A nanobody against a DUF3240 domain-containing protein

The target is a DUF3240 domain-containing protein from a Gammaproteobacteria bacterium, and the binder is a 125-residue nanobody. All structures and binding effects described here come from prediction, with none measured in a laboratory.

Target sequence: MNDTEALVTLNVPPDLEEQIVDWLLAREDGTGFTSFPVYGHSTSHAGLSPTEQVTGRQRRQQFQIQIRADNVNAFIDNVRQSFGAAGIHYWVLPLTLGGHLAAPT

Starting nanobody: DVQLVESGGGLVNPGGSLRLSCAASGRTFRLFVMGWFRQAPGKEREFVVAINGNGDTYDAVSLEGRFTISRDNAKNTVYLQINSLRPEDTAVYYCASLILLDVSGSYIRLKIYYWGQGTLVTVSS

Here is the predicted structure of the unmutated complex.
């Protein structure tokens, strides 16, 4: 029976990048992650810098975190406790397959 | 970048009350959990109470609910109301900005990003 892993995406204000990295690295569940800058496009100007209000796009940092599916709710609750007012958007995708290609023994 | 300035400390009689303020500068105040710590003479700095951006509070159980934290995000200010003051509450009180790593059970794991300079509260014996 395959295990149930999921990909959690956090889309965060750039001001939080360092804090999110620190938070993820301090967790004990062995979670790996990747991150990259993105632009968000929205009709709402809430949270936009003056430059972003002129260009119509919002700079964000996006994190992708692979975790066990049965840990997703707890993970999101922990994010909410520390960063709940920060305007983080999140979504979760089930993973069909994931792995690490290790050198042969 | 956040700078934290505490005020409101002073000398008080036992049984009295005191309200400490922490003015934060910087554009990301609402993005941090804000907390109060204290350090009594000869002791390690200890956690008192924290409040997240949603207003949820996390208290050190041993303090019997005498310490109430609140925040005013419009003024970038965090408050600590201390009631029924006792001589053992004598300490330097520090404001801090932080993140919560784990709050399960009675144990709180956290990381401090910025400390204030502290404000002295002295409760006469």
């Amino acid at each position: 029976m395959n295990d149930t892993e999921a990909l959690v995406t956090l889309n965060v204000p750039p001001d939080l990048e360092e804090q999110i990295v620190d938070w993820l690295l301090a967790r004990e569940d062995g979670t790996g992650f990747t991150s990259f800058p993105v632009y968000g496009h929205s009709t709402s100007h809430a949270g936009l810098s003056p430059t972003e209000q002129v260009t119509g796009r919002q700079r964000r940092q996006q994190f992708q975190i692979q975790i066990r599916a049965d840990n997703v709710n707890a993970f999101i609750d922990n994010v909410r406790q520390s960063f709940g007012a920060a305007g983080i958007h999140y979504w979760v995708l089930p993973l069909t397959l994931g792995g690490h290609l290790a050198a042969p023994t | 970048d956040v700078q934290l300035v505490e005020s409101g400390g002073g000398l008080v009689n036992p049984g009295g009350s005191l309200r400490l303020s922490c003015a934060a500068s910087g554009r990301t105040f609402r993005l941090f959990v804000m907390g109060w710590f204290r350090q009594a003479p000869g002791k390690e700095r200890e956690f008192v109470v924290a409040i997240n951006g949603n207003g949820d509070t996390y208290d050190a159980v041993s303090l019997e609910g005498r310490f109430t934290i609140s925040r005013d995000n419009a003024k970038n200010t965090v408050y600590l109301q201390i009631n029924s003051l006792r001589p053992e509450d004598t300490a330097v009180y520090y404001c801090a900005s932080l993140i919560l790593l784990d709050v399960s059970g009675s144990y709180i794991r956290l990381k401090i990003y910025y400390w204030g300079q502290g404000t002295l509260v002295t409760v006469s014996s």

Residues are numbered sequentially along each chain, without an antibody numbering scheme, and every mutation is in the binder.

The starting design uses all three binding loops. In CDR1, Arg27 forms a salt bridge with target Asp15, while Leu31, Phe32 and Val33 rest against target Leu16, Gln19 and Ser82, respectively. In CDR2, Asn52 hydrogen-bonds to the backbone of target Gln81, and Asn54 lies against target Gly84. In CDR3, Ile99, Leu100 and Leu101 gather around target Trp23, with the Leu100 backbone hydrogen-bonded to that residue and to target Ser82. Further along the loop, Arg109 bonds to the backbone of target Ala26, and Lys111 and Tyr113 engage target Asp22.

1. Val103Ile leaves predicted binding about where it was. In CDR3, valine only grazes target Gln81, whereas isoleucine, one carbon larger, settles against it. The fuller contact brings no evident benefit, and the starting design is kept.

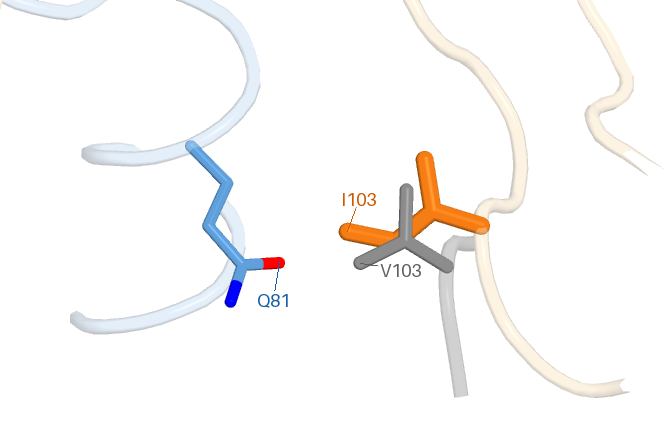
Val103Ile beside target Gln81, with the old side chain in gray, the new one in orange and target residues in blue. These views use one predicted model apiece and draw its polar contacts as dashes; the description keeps to bonds found in a majority of the models.

2. Leu101Phe is predicted to bind far more loosely than the starting design. Leucine makes a nonpolar contact with target Trp23 and Ala26, and with phenylalanine the model cannot place the binder reliably. A flat, rigid ring may fit poorly in this setting, although the two residues are both hydrophobic.

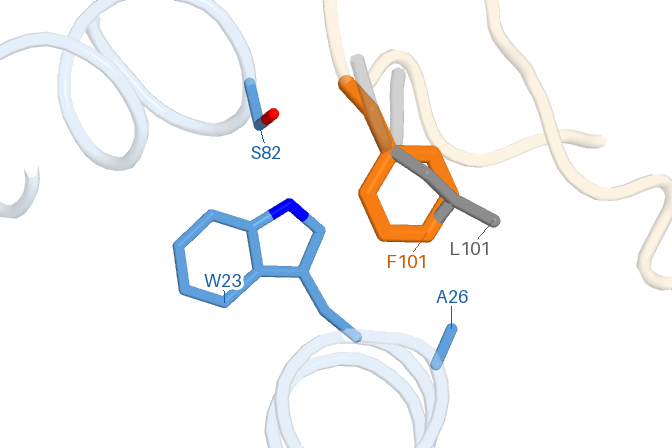
Leu101Phe with target Trp23, Ala26 and Ser82.

3. For Phe32Trp + Tyr58Gln, the computed outcome is a loss of binding. Phe32 lies against target Gln19, and Tyr58 in CDR2 brushes target Gln81. The variant has no dependable placement, so neither the enlarged ring at 32 nor the missing ring at 58 can be singled out.

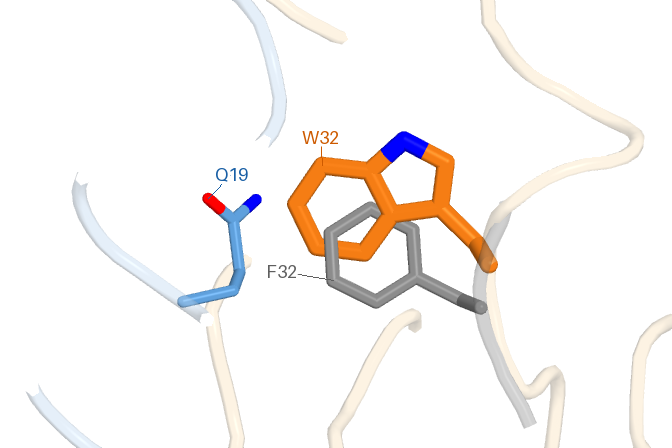
Phe32Trp with target Gln19.

4. Leu31Val + Asn52Asp + Asn54Ser is predicted to be highly unfavorable for binding. The original residues meet target Leu16 and Ala86, the Gln81 backbone, and Gly84, respectively, and the variant's position is uncertain. Valine shortens a nonpolar contact, and aspartate lacks asparagine's ability to donate a side-chain hydrogen bond. Either could matter, as could the serine.

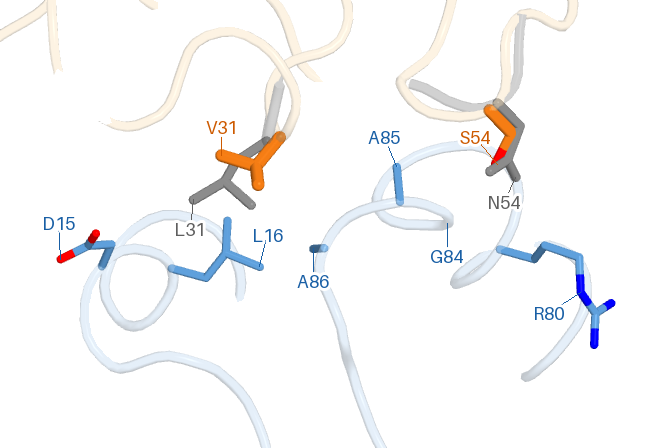
Leu31Val and Asn54Ser, laid onto the earlier design's pose, near target Leu16, Gly84 and Ala86.

5. With Arg27Lys + Tyr113Leu, modelled engagement of the target is reduced. Binder Arg27 pairs with target Asp15, while Tyr113 lies against target Gln19 and hydrogen-bonds to target Asp22. Lysine preserves the positive charge, but leucine has no hydroxyl to offer. No reliable arrangement emerges to show which change is responsible.

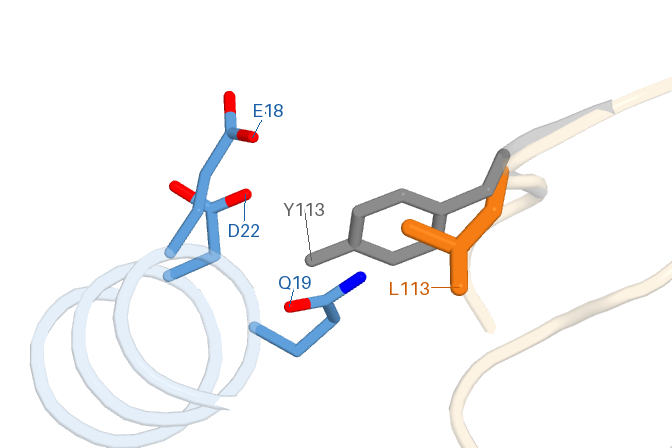
Tyr113Leu, laid onto the earlier design's pose, near target Glu18, Gln19 and Asp22.

6. Set against the starting design, Arg30Ser is essentially indistinguishable in predicted binding. This CDR1 arginine only skims target Ala85 and Ala86, and serine still skims Ala85. The long charged side chain appears to do little in this arrangement, and the mutation is not kept.

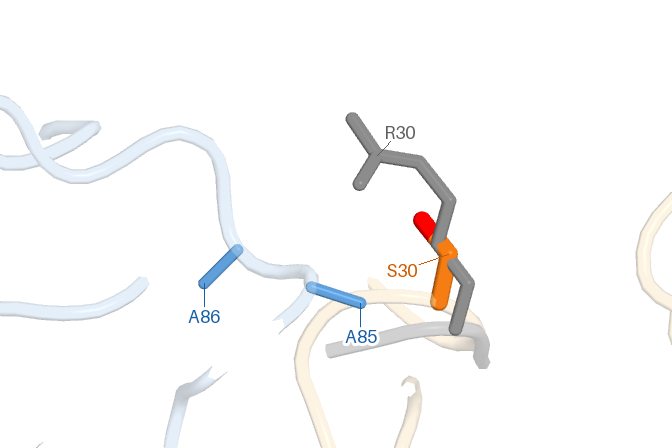
Arg30Ser with target Ala85 and Ala86.

7. Arg27Gln + Tyr58Phe + Leu101Ser sends predicted binding sharply downward. The mutations remove the charge paired with target Asp15, a hydroxyl near target Gln81, and the nonpolar side chain against target Trp23 and Ala26. The binder no longer finds a convincing position. Losing the salt bridge or the leucine is a plausible cause, but neither is isolated.

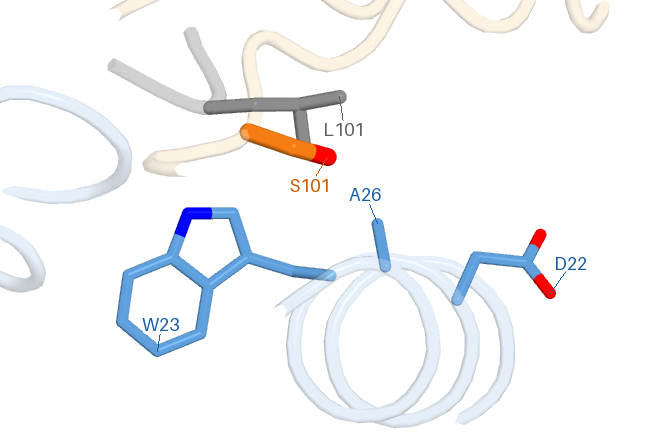
Leu101Ser with target Asp22, Trp23 and Ala26.

8. Leu100Met + Lys111Asn is expected to bind much more loosely than the starting design. Leu100 bonds to target Trp23 and Ser82 through its backbone, which methionine could in principle also do. Asparagine, being neutral, cannot reproduce the salt bridge from Lys111 to target Asp22. The variant cannot be placed with confidence, leaving the cause open.

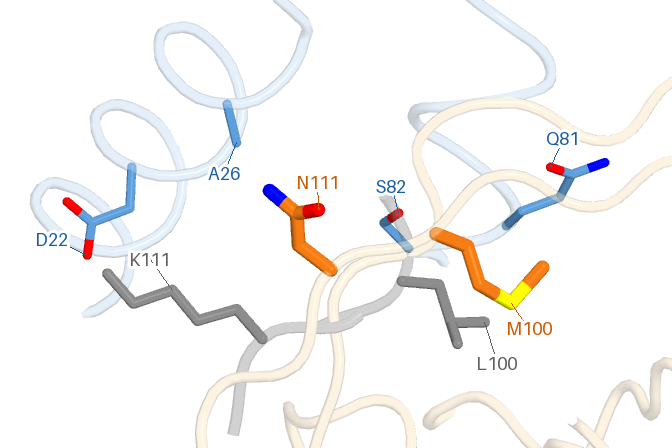
Leu100Met and Lys111Asn with target Asp22, Ala26, Gln81 and Ser82.

9. The predicted outcome of Asn54Ala + Tyr58Phe + Ile112Val is an improvement. Alanine lies against target Gly84 as asparagine did, phenylalanine still only brushes target Gln81, and position 112 makes no lasting target contact with either residue. Binder Val103 now rests against Gln81. These small contact changes do not clearly explain the gain, and all three mutations are carried forward together.

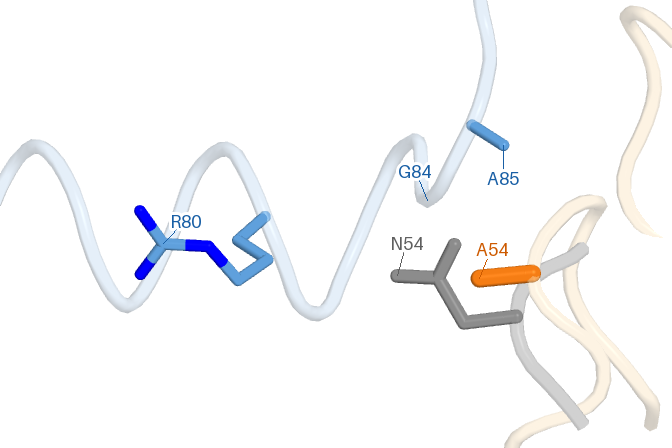
Asn54Ala with target Arg80, Gly84 and Ala85.

10. Ala54Gly + Ile99Gln is favorable for modelled binding. Glycine at 54 forms a backbone-to-backbone hydrogen bond with target Gly84. Ile99 lay against target Gln19, Trp23 and Phe83, whereas glutamine keeps the Phe83 contact and uses its amide to hydrogen-bond to target Ser82.

Elsewhere, Asn52 gains a bond to the backbone of target Arg80, Leu100 meets target Gln81, and the Leu101 backbone bonds to target Arg27. Arg109 loses its bond to target Ala26, and Tyr113 leaves target Gln19. The added hydrogen bonds plausibly outweigh these losses, though neither mutation can take sole credit. This becomes the best design so far.

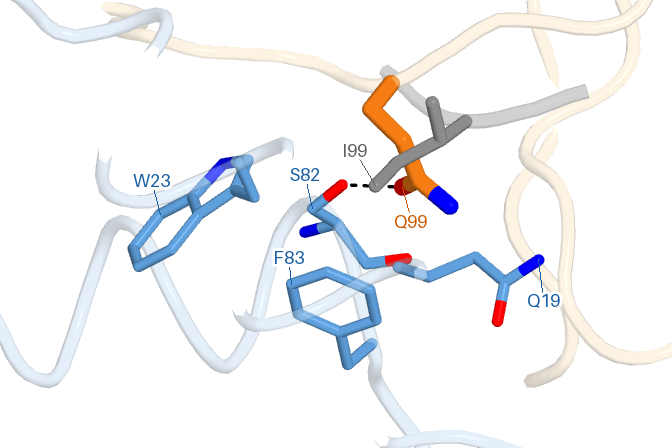
Ile99Gln with target Gln19, Trp23, Ser82 and Phe83.

11. Arg30Ser + Phe32Lys + Gly54Ala greatly reduces predicted engagement relative to the best design so far. Arg30 by now forms a salt bridge with target Asp15, which serine cannot keep, so a mutation that was harmless earlier may have become costly. Lysine at 32 grazes target Gln19, as phenylalanine did. Alanine at 54 touches target Gly84 without the backbone bond. Gln99 gains a bond to the backbone of target Gln19, while Leu100 loses target Gln81. The variant is dropped.

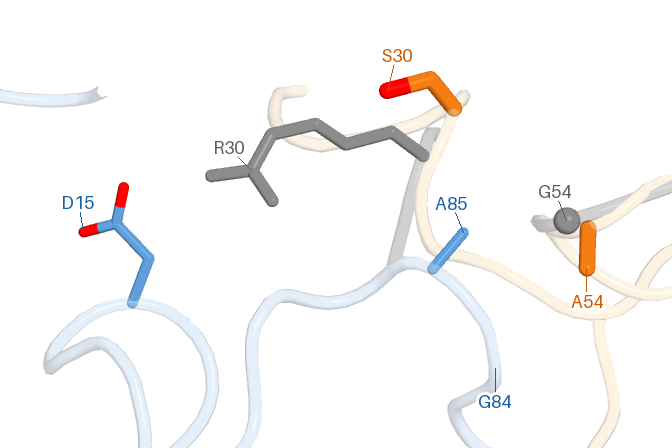
Gly54Ala and Arg30Ser with target Asp15, Gly84 and Ala85.

12. Compared with the best design so far, Phe58Tyr + Gln99Val + Leu101Phe is predicted to bind about equally well. Tyrosine turns a contact with target Gln81 into a hydrogen bond to its backbone. Valine gives up the bond to target Ser82 and lies against target Gln19, Trp23 and Phe83. Phenylalanine at 101 keeps target Trp23 and Ala26 but exchanges target Arg27 for Asp22.

The binder shifts, with CDR1 gaining contacts at target Pro13, Asp15 and Leu16 while Val33 leaves target Ser82 and CDR2 loses its bonds to target Arg80 and Gly84. A ring at 101 can thus be accommodated with different neighbors and a different pose. The variant is not kept.

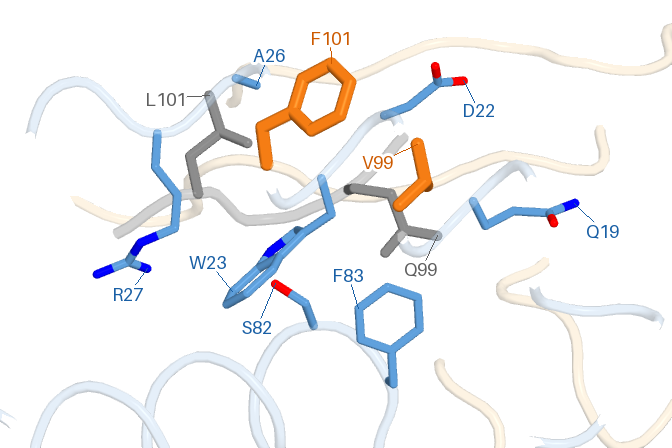
Leu101Phe and Gln99Val with target Gln19, Trp23, Ala26 and Phe83.

13. Asp102Pro drives predicted binding steeply down. The aspartate makes only slight contact with target Asn78, yet the proline variant has no trustworthy placement. Proline restricts backbone angles and lacks an amide hydrogen, so it may distort CDR3 beside Leu100 and Leu101, whose backbones bond to the target.

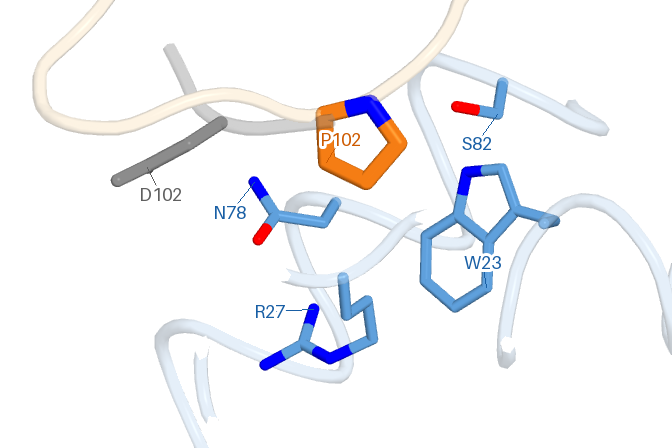
Asp102Pro with target Trp23, Arg27, Asn78 and Ser82.

14. Asp102Tyr + Tyr113Trp probably binds far more loosely than the best design so far, according to the model. Tyrosine at 102 grazes target Asn78, as aspartate did, and also target Arg27. At 113, tryptophan replaces glancing contacts with target Asp22 and Trp23 by a fuller one with Asp22. Gln99 leaves target Phe83 and bonds to the backbone of target Gln19. The added bulk may disturb how CDR3 sits, or the aspartate may help shape the loop.

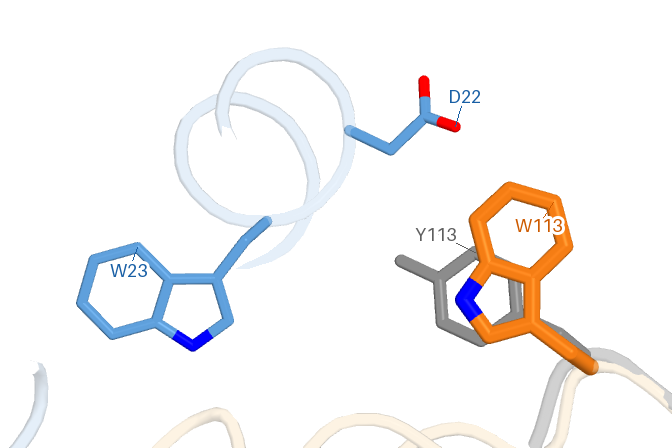
Tyr113Trp with target Asp22 and Trp23.

15. For Gly54Ala alone, the computed outcome is improved binding. The backbone hydrogen bond to target Gly84 survives, and alanine adds close contact with the same residue. Its methyl group probably fills a little space, and it may also steady CDR2. The loss in variant 11 therefore more likely comes from the changes at 30 and 32, or from the combination. Ala54 is carried forward.

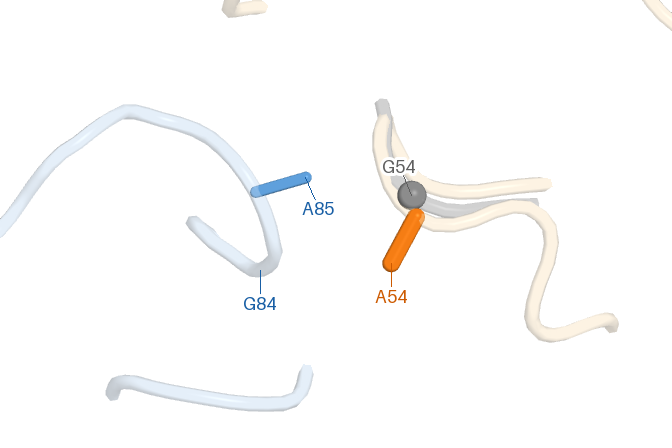
Gly54Ala with target Gly84 and Ala85.

16. Leu31Tyr + Gln99Val is predicted to be unfavorable for binding. Leucine sits against target Leu16, a good aliphatic match, whereas tyrosine meets target Ala86 instead. Valine at 99 retains target Phe83 and adds Trp23, but cannot hydrogen-bond to target Ser82. Either loss could contribute, although Val99 was tolerated among the changes of variant 12.

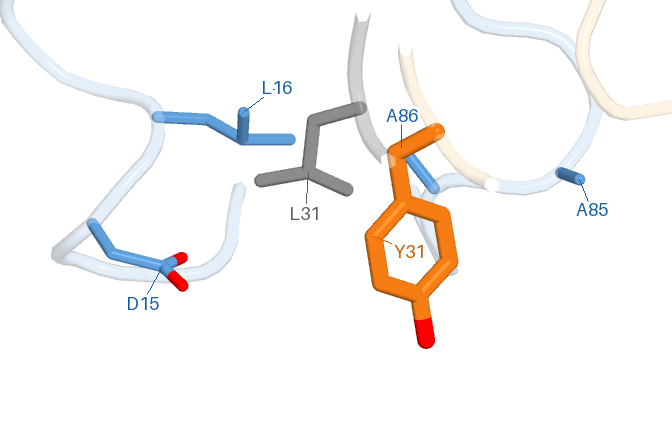
Leu31Tyr with target Asp15, Leu16, Ala85 and Ala86.

17. With Asn52His, modelled engagement falls far below that of the best design so far. Asparagine hydrogen-bonds to the backbone of target Arg80 and Gln81, while histidine instead leans against target Phe83 and Gly84. Binder Val33, Ala54 and Phe58 also lose, respectively, the contact with target Ser82, the bond to Gly84 and the contact with Gln81. The compact amide seems to hold this region in register in a way the larger ring cannot.

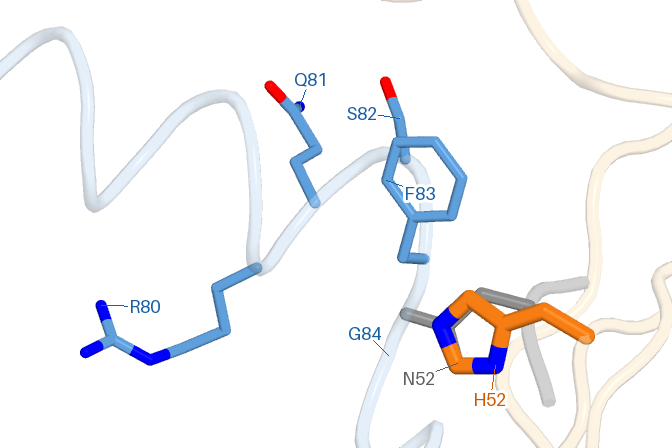
Asn52His with target Arg80, Gln81, Ser82, Phe83 and Gly84.

18. Set against the best design so far, Leu101Ile + Asp102Ser + Lys111Val is far inferior in predicted binding. Isoleucine, which branches closer to the backbone, keeps target Ala26 and Arg27 but loses Trp23. Serine brushes target Asn78 as aspartate did, and valine loses lysine's faint contact with target Ala26. Gln99 trades its bond to target Ser82 for one to the target Gln19 backbone and a contact with Trp23. Arg109 regains its bond to target Ala26, but Arg30 loses its salt bridge to target Asp15. The cost cannot be assigned to one mutation.

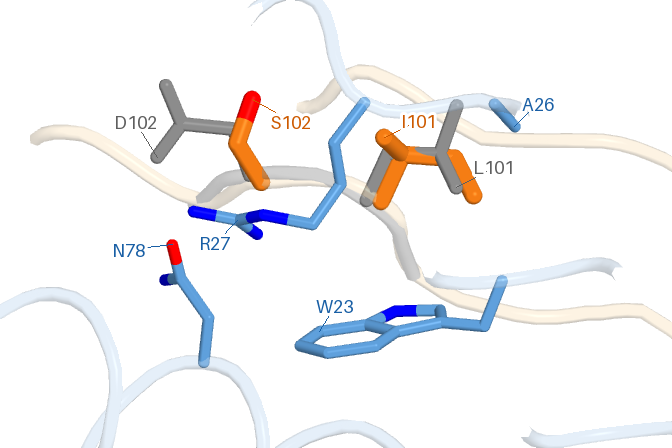
Leu101Ile and Asp102Ser with target Trp23, Ala26, Arg27 and Asn78.

The best design overall is variant 15, which differs from the start by Asn54Ala + Tyr58Phe + Ile99Gln + Ile112Val. It is predicted to bind far better than the starting design, with moderate confidence in the modelled interface.

Final nanobody: DVQLVESGGGLVNPGGSLRLSCAASGRTFRLFVMGWFRQAPGKEREFVVAINGAGDTFDAVSLEGRFTISRDNAKNTVYLQINSLRPEDTAVYYCASLQLLDVSGSYIRLKVYYWGQGTLVTVSS

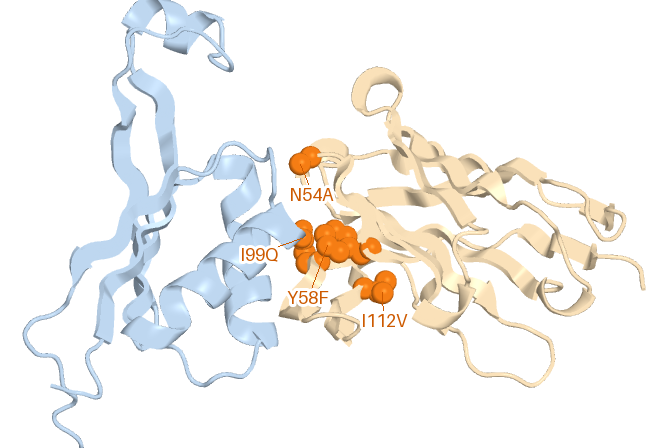
The final complex, with the target in pale blue, the binder in pale orange and side chains that differ from the start as orange spheres.

Against this target, the predictions favor a binder that combines hydrogen bonds along the target's Arg80 to Gly84 stretch with nonpolar contact around its Trp23. The clearest preferences, each supported by a single mutation, are asparagine over histidine at binder position 52, alanine over glycine at 54, and aspartate over proline at 102. At 99, glutamine offers an amide to target Ser82 while touching Phe83, though its benefit is never isolated. Leu100 and Leu101 anchor CDR3 through their backbones, and leucine is the most dependable side chain against target Trp23 and Ala26.

Around this core, the favored design places a positive charge, Arg30, at target Asp15 and an aliphatic side chain, Leu31, at target Leu16. Binder Phe32 and Tyr113 set rings against target Gln19 and Asp22, Phe58 and Val103 flank target Gln81, and Arg109 bonds to the backbone of target Arg27.

The predictions discourage a bulky ring at 52, proline at 102 and, less certainly, other replacements of Asp102 or loss of the salt bridge to target Asp15. Extra contact alone does not reliably help, and because the same mutation can fare differently as its neighbors change, each is best judged in the design that will carry it.